Designing an antibody Fv against a cold-shock protein

The target is a cold-shock protein from Rhodobacterales: MANGTVKWFNPGKGFGFIQPENGRKDVFLHISALERAGLSQIDDGQKVTFEIETGRDGRESAKDLELA

The starting Fv, with its heavy (H:) and light (L:) chains each numbered sequentially: VH: EVQLVESGGGLVQPGGSLRLSCAASGFTFSLYAMNWVRQAPGKGLEWVGEIENKLGGYTTHYAESVKGRFTISRDDSKNSLYLQMNSLKTEDTAVYYCARFLPFEVTSSDDNDYGNPWGQGTTVTVSS VL: DIVMTQTPLSLSVTPGQPASISCKSSQSLKDKYEFKLLNWVLQKPGQSPQRLIYEVSKRASGVPDRFSGSGSGTDFTLKISRVEAEDVGVYYCMQLEEPYTFGQGTKLEIK

Structure prediction before any mutation:
């Protein structure tokens, strides 16, 4: 489990980024993570908890997203 | 695997109208912004427009060359994208593709990352 | 509108030799989302376009590692380290800051 803050999210394009608390590389936030969390929106600056999932291209993405 | 299949192309006279469809499968269509791109005979690719997902309010964006004449719509319950073309001109003659450009990828499922996010195209010919 | 200019517009390459295609944008692409919104697309003869490279340098699923992309700001490059017969087609760069625009295309042929 990781902690972070939503850097930005563009709902119409379906993606954004989370800045992790530990100062590591930003984590990709796909709209499917919001849908699975039952969220219809998320504001820039929202504190969140999440798991990191690595895709085939090495991209780290948020999974199991929760508002903190 | 992502699949996009266009239909509805044909021969139409200048000033006429035509509606194109794109059937999507292999991904959760409702989550994605969708695009139309065209290619005139012997020419390069030209972006036509985009429609955002439900969360983006289904907002549309158009290339200047088609603004006011073309309308993009979608029906998420049918996994379908549409292009309504009105006041057609001979320069609208092209192969029309539907495509998914953004987000680039990443769901937790392999199903959304495979396949070509471009359709096979449907041909529109505007001629007297 | 952001103009994307590709050079060269055509290439003839002996199999096994490298190829390089330049794409220059009329304004910097880095600013809007802190996100590299530059793709490369391949259209093989008689086929629809296919995604090749996204986010400047990331290969789409199934794309061989002999393809690589690089660049920033206004200057972007696609390289093929060793051209094969199956690489023939037209290569387009594409920027994704609305309105989206493509380069003119670069036709790659086997010599």
């Amino acid at each position: 489990m990781a902690n972070g803050t939503v850097k930005w999210f563009n709902p119409g394009k379906g993606f954004g980024f989370i800045q992790p608390e530990n100062g590591r590389k930003d984590v990709f936030l796909h709209i499917s993570a919001l849908e699975r969390a039952g969220l219809s929106q998320i504001d820039d600056g929202q504190k969140v908890t999440f798991e990191i999932e690595t895709g085939r291209d090495g991209r780290e993405s948020a999974k199991d997203l929760e508002l903190a | 695997e992502v699949q996009l299949v266009e239909s509805g192309g044909g021969l139409v006279q200048p000033g006429g109208s035509l509606r194109l469809s794109c059937a999507a499968s292999g991904f959760t269509f409702s989550l994605y912004a969708m695009n139309w791109v065209r290619q005139a005979p012997g020419k390069g690719l030209e972006w036509v427009g985009e429609i955002e997902n439900k969360l983006g309010g289904y907002t549309t964006h158009y290339a200047e060359s088609v603004k006011g004449r073309f309308t993009i719509s979608r029906d998420d319950s049918k996994n379908s994208l549409y292009l309504q073309m009105n006041s057609l001109k001979t320069e609208d003659t092209a192969v029309y593709y539907c495509a998914r450009f953004l987000p680039f990828e990443v769901t937790s499922s392999d199903d959304n990352d495979y396949g070509n996010p471009w359709g096979q195209g449907t041909t529109v010919t505007v001629s007297s | 509108d952001i103009v994307m200019t590709q050079t060269p517009l055509s290439l003839s390459v002996t199999p096994g030799q490298p190829a390089s295609i330049s794409c220059k944008s009329s304004q910097s692409l880095k600013d809007k989302y802190e996100f590299k919104l530059l793709n490369w697309v391949l259209q093989k003869p008689g086929q629809s376009p296919q995604r090749l490279i996204y986010e400047v340098s990331k290969r789409a699923s199934g794309v061989p590692d002999r393809f690589s992309g690089s660049g920033s700001g206004t200057d972007f490059t696609l390289k093929i380290s060793r051209v094969e017969a199956e690489d023939v087609g037209v290569y387009y760069c594409m920027q994704l800051e609305e309105p989206y625009t493509f380069g003119q295309g670069t036709k790659l042929e086997i010599k």

All structures and outcomes described here are a model's predictions, and none has been checked by experiment.

Variant 1. H:Gly56Arg adds a long, charged side chain in CDR-H2, where the glycine only grazes Pro11 and Gly12 of the target (whose residues carry no prefix). The variant ranks lower than the starting design, which remains the baseline. The model cannot place the arginine confidently; perhaps there is little room beside this target loop.

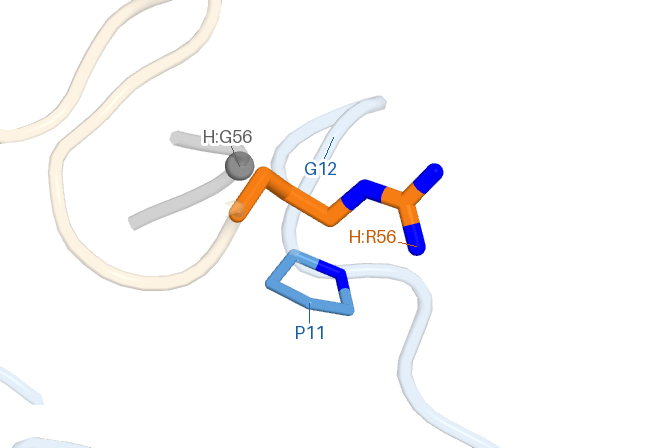
H:Gly56Arg near Pro11 and Gly12, with the old residue in gray, the new one in orange and the target's residues in blue. Dashes in these pictures mark polar contacts in a single prediction; a bond that most other predictions lack is treated as absent in the text.

Variant 2. H:Asn53Arg replaces a CDR-H2 asparagine that hydrogen-bonds to the Pro11 backbone and rests against Gly12. By the model, binding becomes less likely. The arginine keeps both contacts, adds a backbone hydrogen bond with Gly12 and reaches Gly14 and Ile31. Elsewhere, L:Glu34 approaches the like-charged Asp26, a possible cost, but the contacts do not clearly explain the drop.

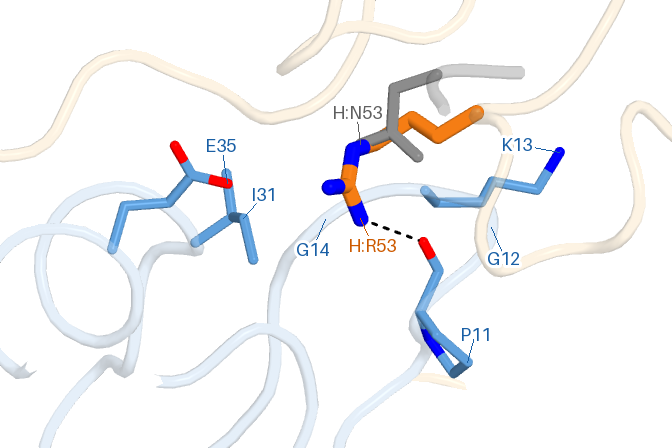
H:Asn53Arg with target residues Pro11 to Gly14, Ile31 and Glu35.

Variant 3. H:Glu52Tyr replaces a CDR-H2 glutamate salt-bridged to Lys13, and L:Phe35Ile replaces a CDR-L1 ring lying against Phe15, Phe17 and Arg59. The pair ranks higher and becomes the baseline. The tyrosine sits on Gly12, while the isoleucine meets Phe15, Phe17 and Phe28. A compact, branched hydrocarbon may fit this aromatic patch on the target's strands better than another ring, though neither replacement can be credited alone.

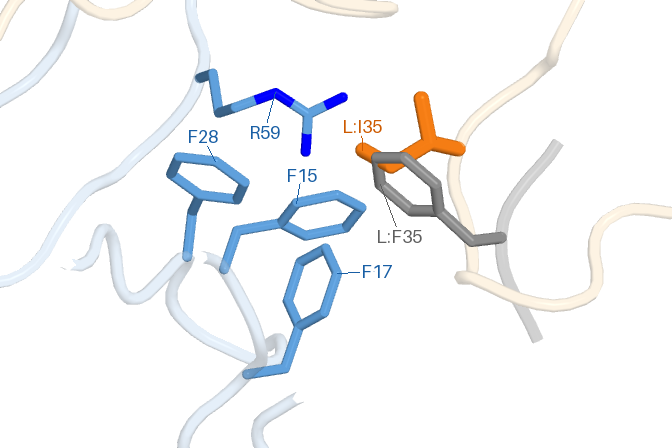
L:Phe35Ile with the target's Phe15, Phe17, Phe28 and Arg59.

Variant 4. H:Leu55Lys changes a CDR-H2 leucine touching Pro11, Ile31 and Gln41. With it comes L:Glu34Phe in CDR-L1, where the glutamate forms a salt bridge with Lys7, hydrogen-bonds to Trp8, touches Phe17 and lies near Asp26. This variant ranks far lower. Neither new side chain is placed reliably, but putting a charge on a largely nonpolar surface and removing a paired charge could both be costly.

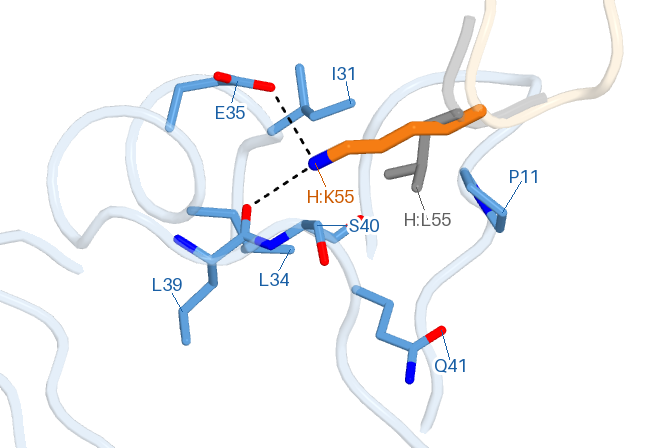
H:Leu55Lys among target residues including Pro11, Ile31 and Gln41.

Variant 5. H:Tyr32Arg replaces the CDR-H1 tyrosine that leans on His30. The result ranks lower. The arginine only brushes His30 and Ile31, and neighboring H:Leu31 loses Ser32, although H:Thr107 gains hydrogen bonds to Arg56 and Asp57. A flat ring probably supports the histidine better than a flexible, charged chain.

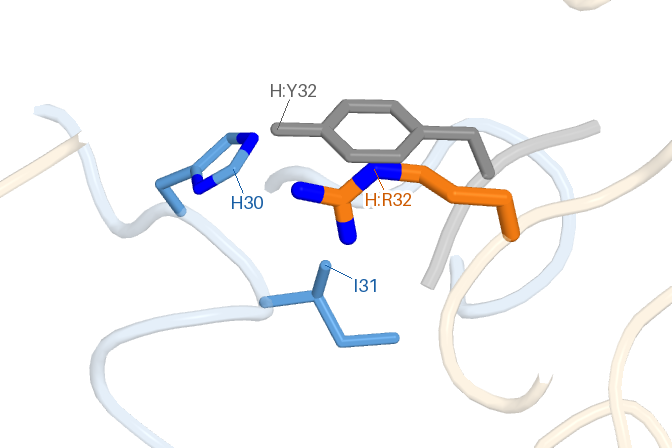
H:Tyr32Arg beside the target's His30 and Ile31.

Variant 6. H:Tyr32Asn removes the same ring from His30, while L:Ile35His replaces the isoleucine on Phe15, Phe17 and Phe28. The model finds this design much less likely to bind. The asparagine scarcely reaches His30, the new histidine retains only Phe17, and H:Phe104 loses Phe15 and His30. Both polar replacements plausibly loosen packing on the target's rings, in unknown shares.

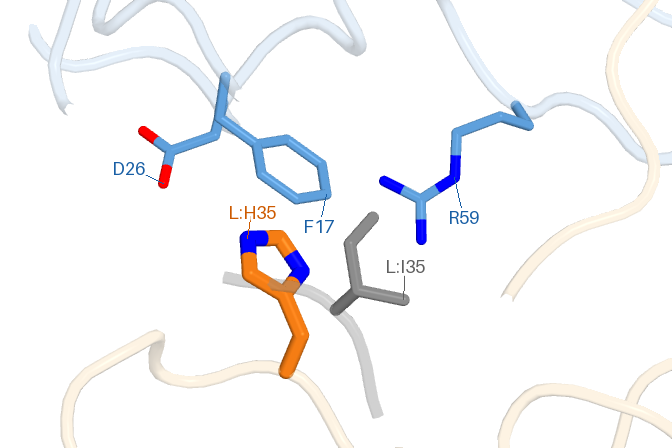
L:Ile35His with the target's Phe17, Asp26 and Arg59, the old binder superimposed on the new pose.

Variant 7. H:Phe101Leu shrinks a CDR-H3 residue that has no consistent contact with the target. It ranks higher and is carried into the baseline. The leucine makes no lasting contact either, and H:Asp110 stops touching Arg36, so the contacts do not explain the gain. An effect on the loop's own shape is one possibility.

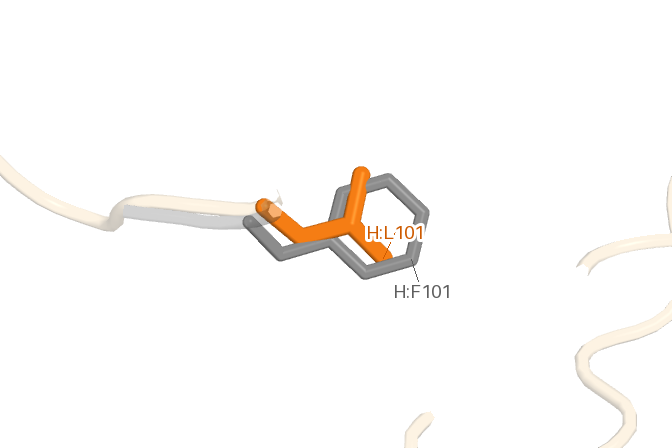
H:Phe101Leu, with no target residue near enough to draw.

Variant 8. H:Leu31Phe enlarges a CDR-H1 residue lying against the helical Ile31, Ser32 and Glu35, and L:Lys32Arg changes a CDR-L1 residue without a regular target partner. Together they rank lower. The phenylalanine touches the same residues, the arginine remains unengaged, and H:Asp110 gains a salt bridge with Arg36. The helix may suit leucine's shape better, but the contacts leave the cause open.

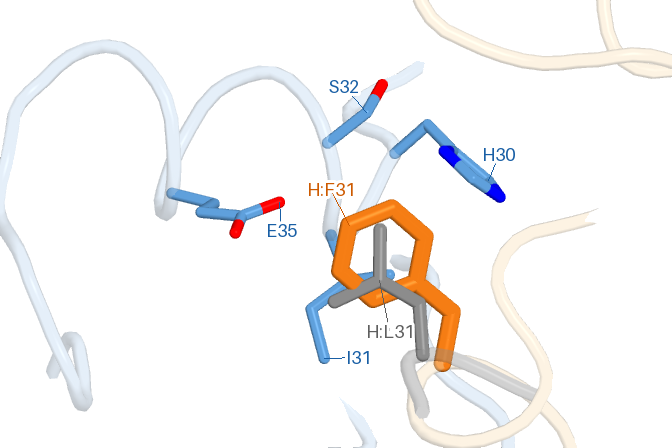
H:Leu31Phe with the target's His30, Ile31, Ser32 and Glu35.

Variant 9. H:Ala33Asn replaces a CDR-H1 alanine that grazes Gly12, and L:Tyr100Gln replaces a CDR-L3 tyrosine hydrogen-bonded to Lys13. Binding is predicted to be far less likely. The asparagine bonds to the Gly12 backbone, but the glutamine loses Lys13, which gains a bond to the L:Leu96 backbone. H:Leu31 also leaves Ile31, and L:Tyr33 leaves Trp8, suggesting that one or both replacements disturb the wider fit.

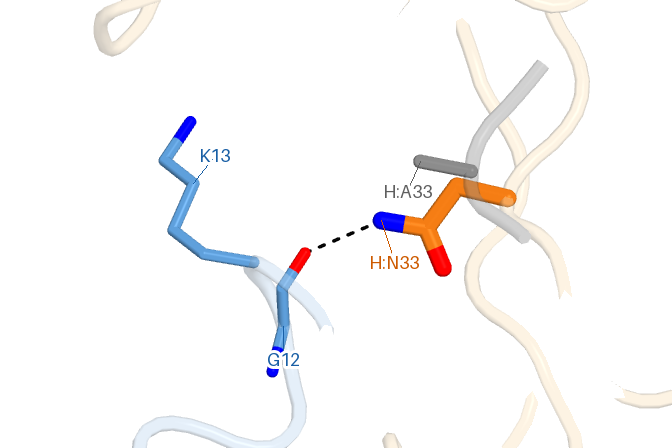
H:Ala33Asn next to the target's Gly12 and Lys13.

Variant 10. L:Ile35Asn puts a similarly sized polar residue in place of the isoleucine on Phe15, Phe17 and Phe28. It ranks far lower. The asparagine touches Trp8 instead, and adjacent L:Glu34 loses both Phe17 and its salt bridge with Lys7. As a lone replacement, this is good evidence that the phenylalanine patch favors a hydrophobic partner: it offers an amide little to replace hydrogen bonds with water.

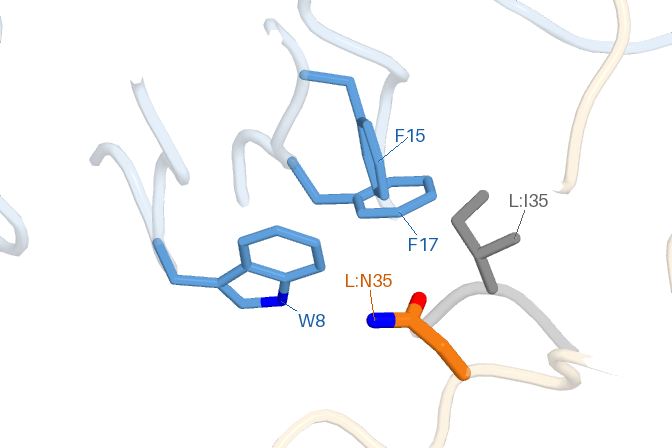
L:Ile35Asn with the target's Trp8, Phe15 and Phe17, the old binder superimposed on the new pose.

Variant 11. H:Gly56Glu alters the glycine skimming Pro11 and Gly12, and H:Thr107His alters a CDR-H3 threonine in light contact with Glu53, Gly55 and Ser61. The design ranks far below the baseline. Yet the glutamate meets Pro11, and the histidine lies along Gly55, Arg56 and Asp57, hydrogen-bonding to Arg56. These gains do not explain the fall; losing the glycine is a suspect, given variant 1.

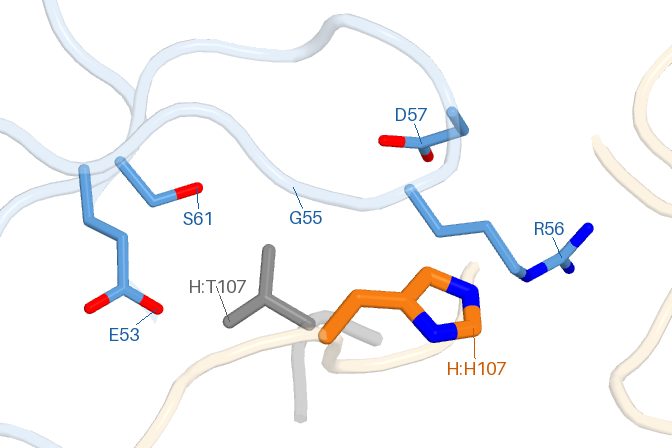
H:Thr107His with the target's Glu53, Gly55, Arg56, Asp57 and Ser61.

Variant 12. H:Gly56Tyr puts a ring at that glycine near Pro11 and Gly12, while L:Tyr33Trp enlarges a CDR-L1 ring touching Trp8, Lys13 and Phe15. By the model, the pair is much less likely to bind. The new tyrosine rests on Pro11, the tryptophan trades Lys13 for Asn10, and L:Tyr54 loses its packing against Asp57. Glycine allows backbone angles that other residues resist, which CDR-H2 may need, but this pair alone cannot assign the cost.

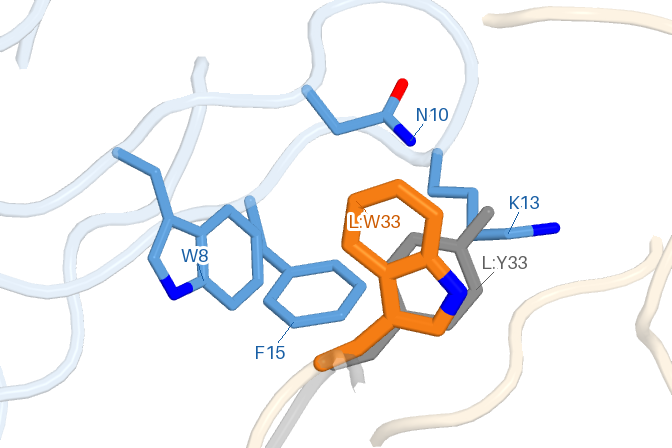
L:Tyr33Trp with the target's Trp8, Asn10, Lys13 and Phe15.

Variant 13. H:Ser108Asn changes a CDR-H3 serine that just reaches Glu53. L:Glu55Arg reverses the charge of a CDR-L2 glutamate salt-bridged to Arg59 and close to Asp57. The combination ranks far lower. H:Asn108 gains a backbone hydrogen bond with Glu53, but L:Arg55 faces the positive Arg59, and H:Glu105 loses its salt bridge with Arg56. Turning attraction into repulsion is a likely cause, though it is not tested separately.

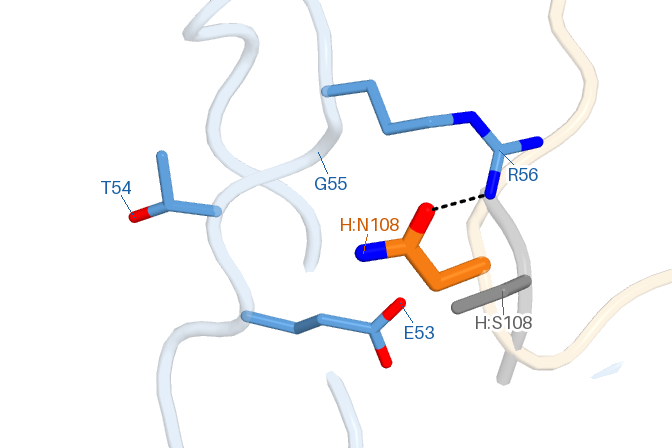
H:Ser108Asn alongside target residues Glu53 to Arg56.

Variant 14. H:Thr107Gln lengthens the threonine that lightly touches Glu53, Gly55 and Ser61. The ranking is essentially unchanged, and the baseline keeps threonine. The glutamine lies against Gly55 and hydrogen-bonds to Asp57, a bond that may only repay the cost of displacing water and ordering a flexible side chain.

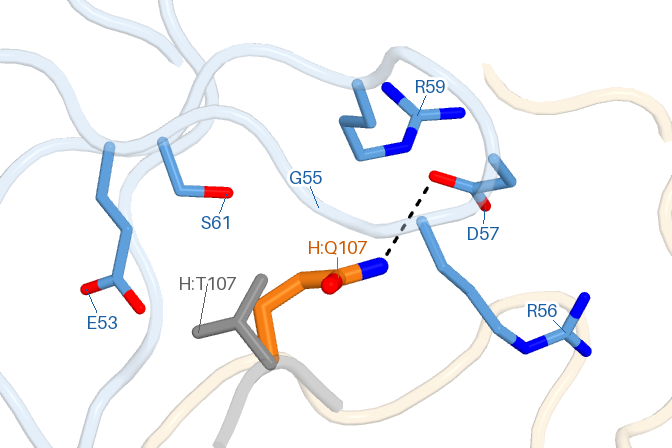
H:Thr107Gln among target residues including Glu53, Gly55, Asp57 and Ser61.

Variant 15. H:Phe104Leu replaces a CDR-H3 ring nestled against Phe15, Phe28 and His30, and L:Ser61Gly trims a CDR-L2 serine that brushes Arg56. The model rates binding as less likely. The leucine loses those rings and only grazes Arg59, whereas the glycine still brushes Arg56. Lost aromatic packing is the more apparent explanation, although the glycine could contribute.

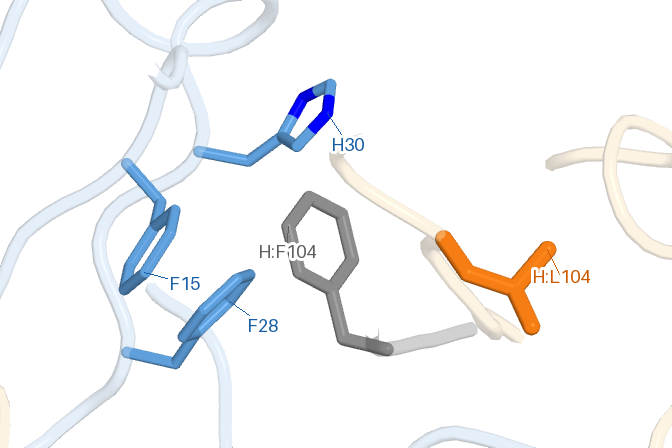
H:Phe104Leu with the target's Phe15, Phe28 and His30.

Variant 16. L:Glu34Ile replaces the glutamate that engages Lys7, Trp8 and Phe17 near Asp26, and L:Tyr100Phe removes the hydroxyl from the tyrosine bonded to Lys13. This variant ranks lower. The isoleucine touches Trp8 and Phe17 without the salt bridge or hydrogen bond, and the phenylalanine has no stable partner. Polar bonds at one or both sites seem to matter more than relieving repulsion from Asp26.

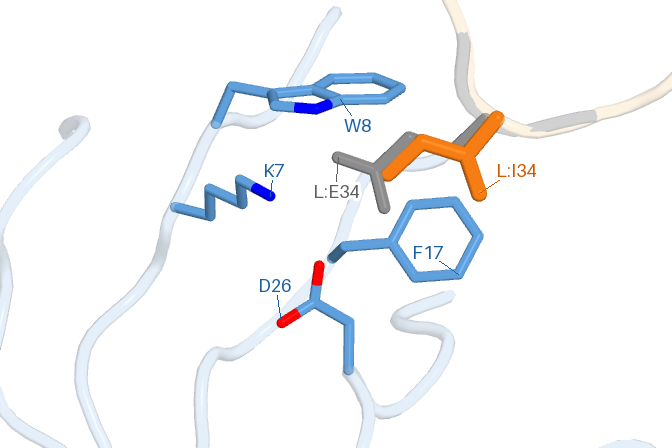
L:Glu34Ile with the target's Lys7, Trp8, Phe17 and Asp26.

Variant 17. L:Tyr33Trp, now alone, replaces the tyrosine on Trp8, Lys13 and Phe15. It ranks about level with the baseline and is not kept. The tryptophan covers Trp8, Asn10 and Phe15, so either ring appears to serve. This points to H:Gly56Tyr as the main liability in variant 12.

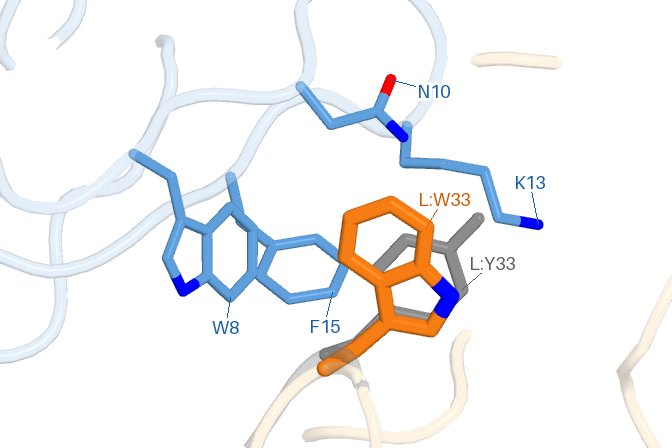
L:Tyr33Trp beside target residues Trp8, Asn10, Lys13 and Phe15.

The best design overall is variant 7, carrying H:Glu52Tyr, H:Phe101Leu and L:Phe35Ile. It ranks far higher than the start, and its interface is predicted with moderate confidence.

Its sequence is: VH: EVQLVESGGGLVQPGGSLRLSCAASGFTFSLYAMNWVRQAPGKGLEWVGEIYNKLGGYTTHYAESVKGRFTISRDDSKNSLYLQMNSLKTEDTAVYYCARLLPFEVTSSDDNDYGNPWGQGTTVTVSS VL: DIVMTQTPLSLSVTPGQPASISCKSSQSLKDKYEIKLLNWVLQKPGQSPQRLIYEVSKRASGVPDRFSGSGSGTDFTLKISRVEAEDVGVYYCMQLEEPYTFGQGTKLEIK

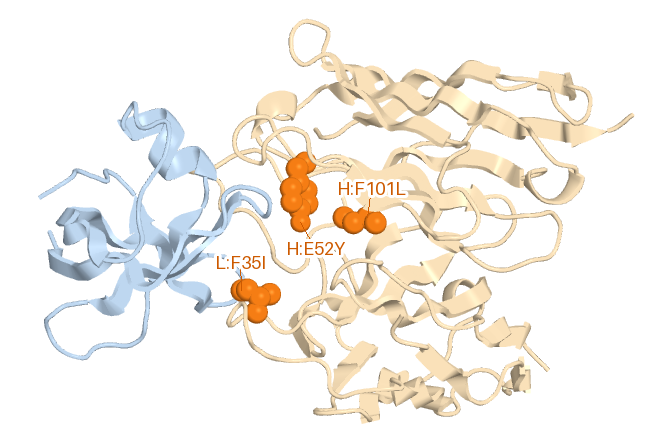
The final complex, with the target in pale blue, the binder in pale orange and side chains that differ from the start as orange spheres.

For this target, the predictions favor hydrophobic cover over Phe15, Phe17 and Phe28, supplied by isoleucine at L:35 and phenylalanine at H:104. They also favor a ring at H:32 against His30, and accept tyrosine or tryptophan at L:33 against Trp8. Leucines at H:31 and H:55 cover Ile31, and H:Tyr52 rests on Gly12, though the evidence for these comes from paired replacements. Leucine is preferred to phenylalanine at H:101, apparently for an indirect reason.

Around that core, the favored designs keep complementary polar partners: L:Glu34 for Lys7, L:Glu98 and L:Tyr100 for Lys13, H:Glu105 for Arg56 and L:Glu55 for Arg59. Beside the Pro11 loop, they retain H:Asn53 and H:Gly56. The predictions argue against polar residues at L:35, a positive charge facing Arg59 and large side chains at H:56, even when the design gains contacts along the way.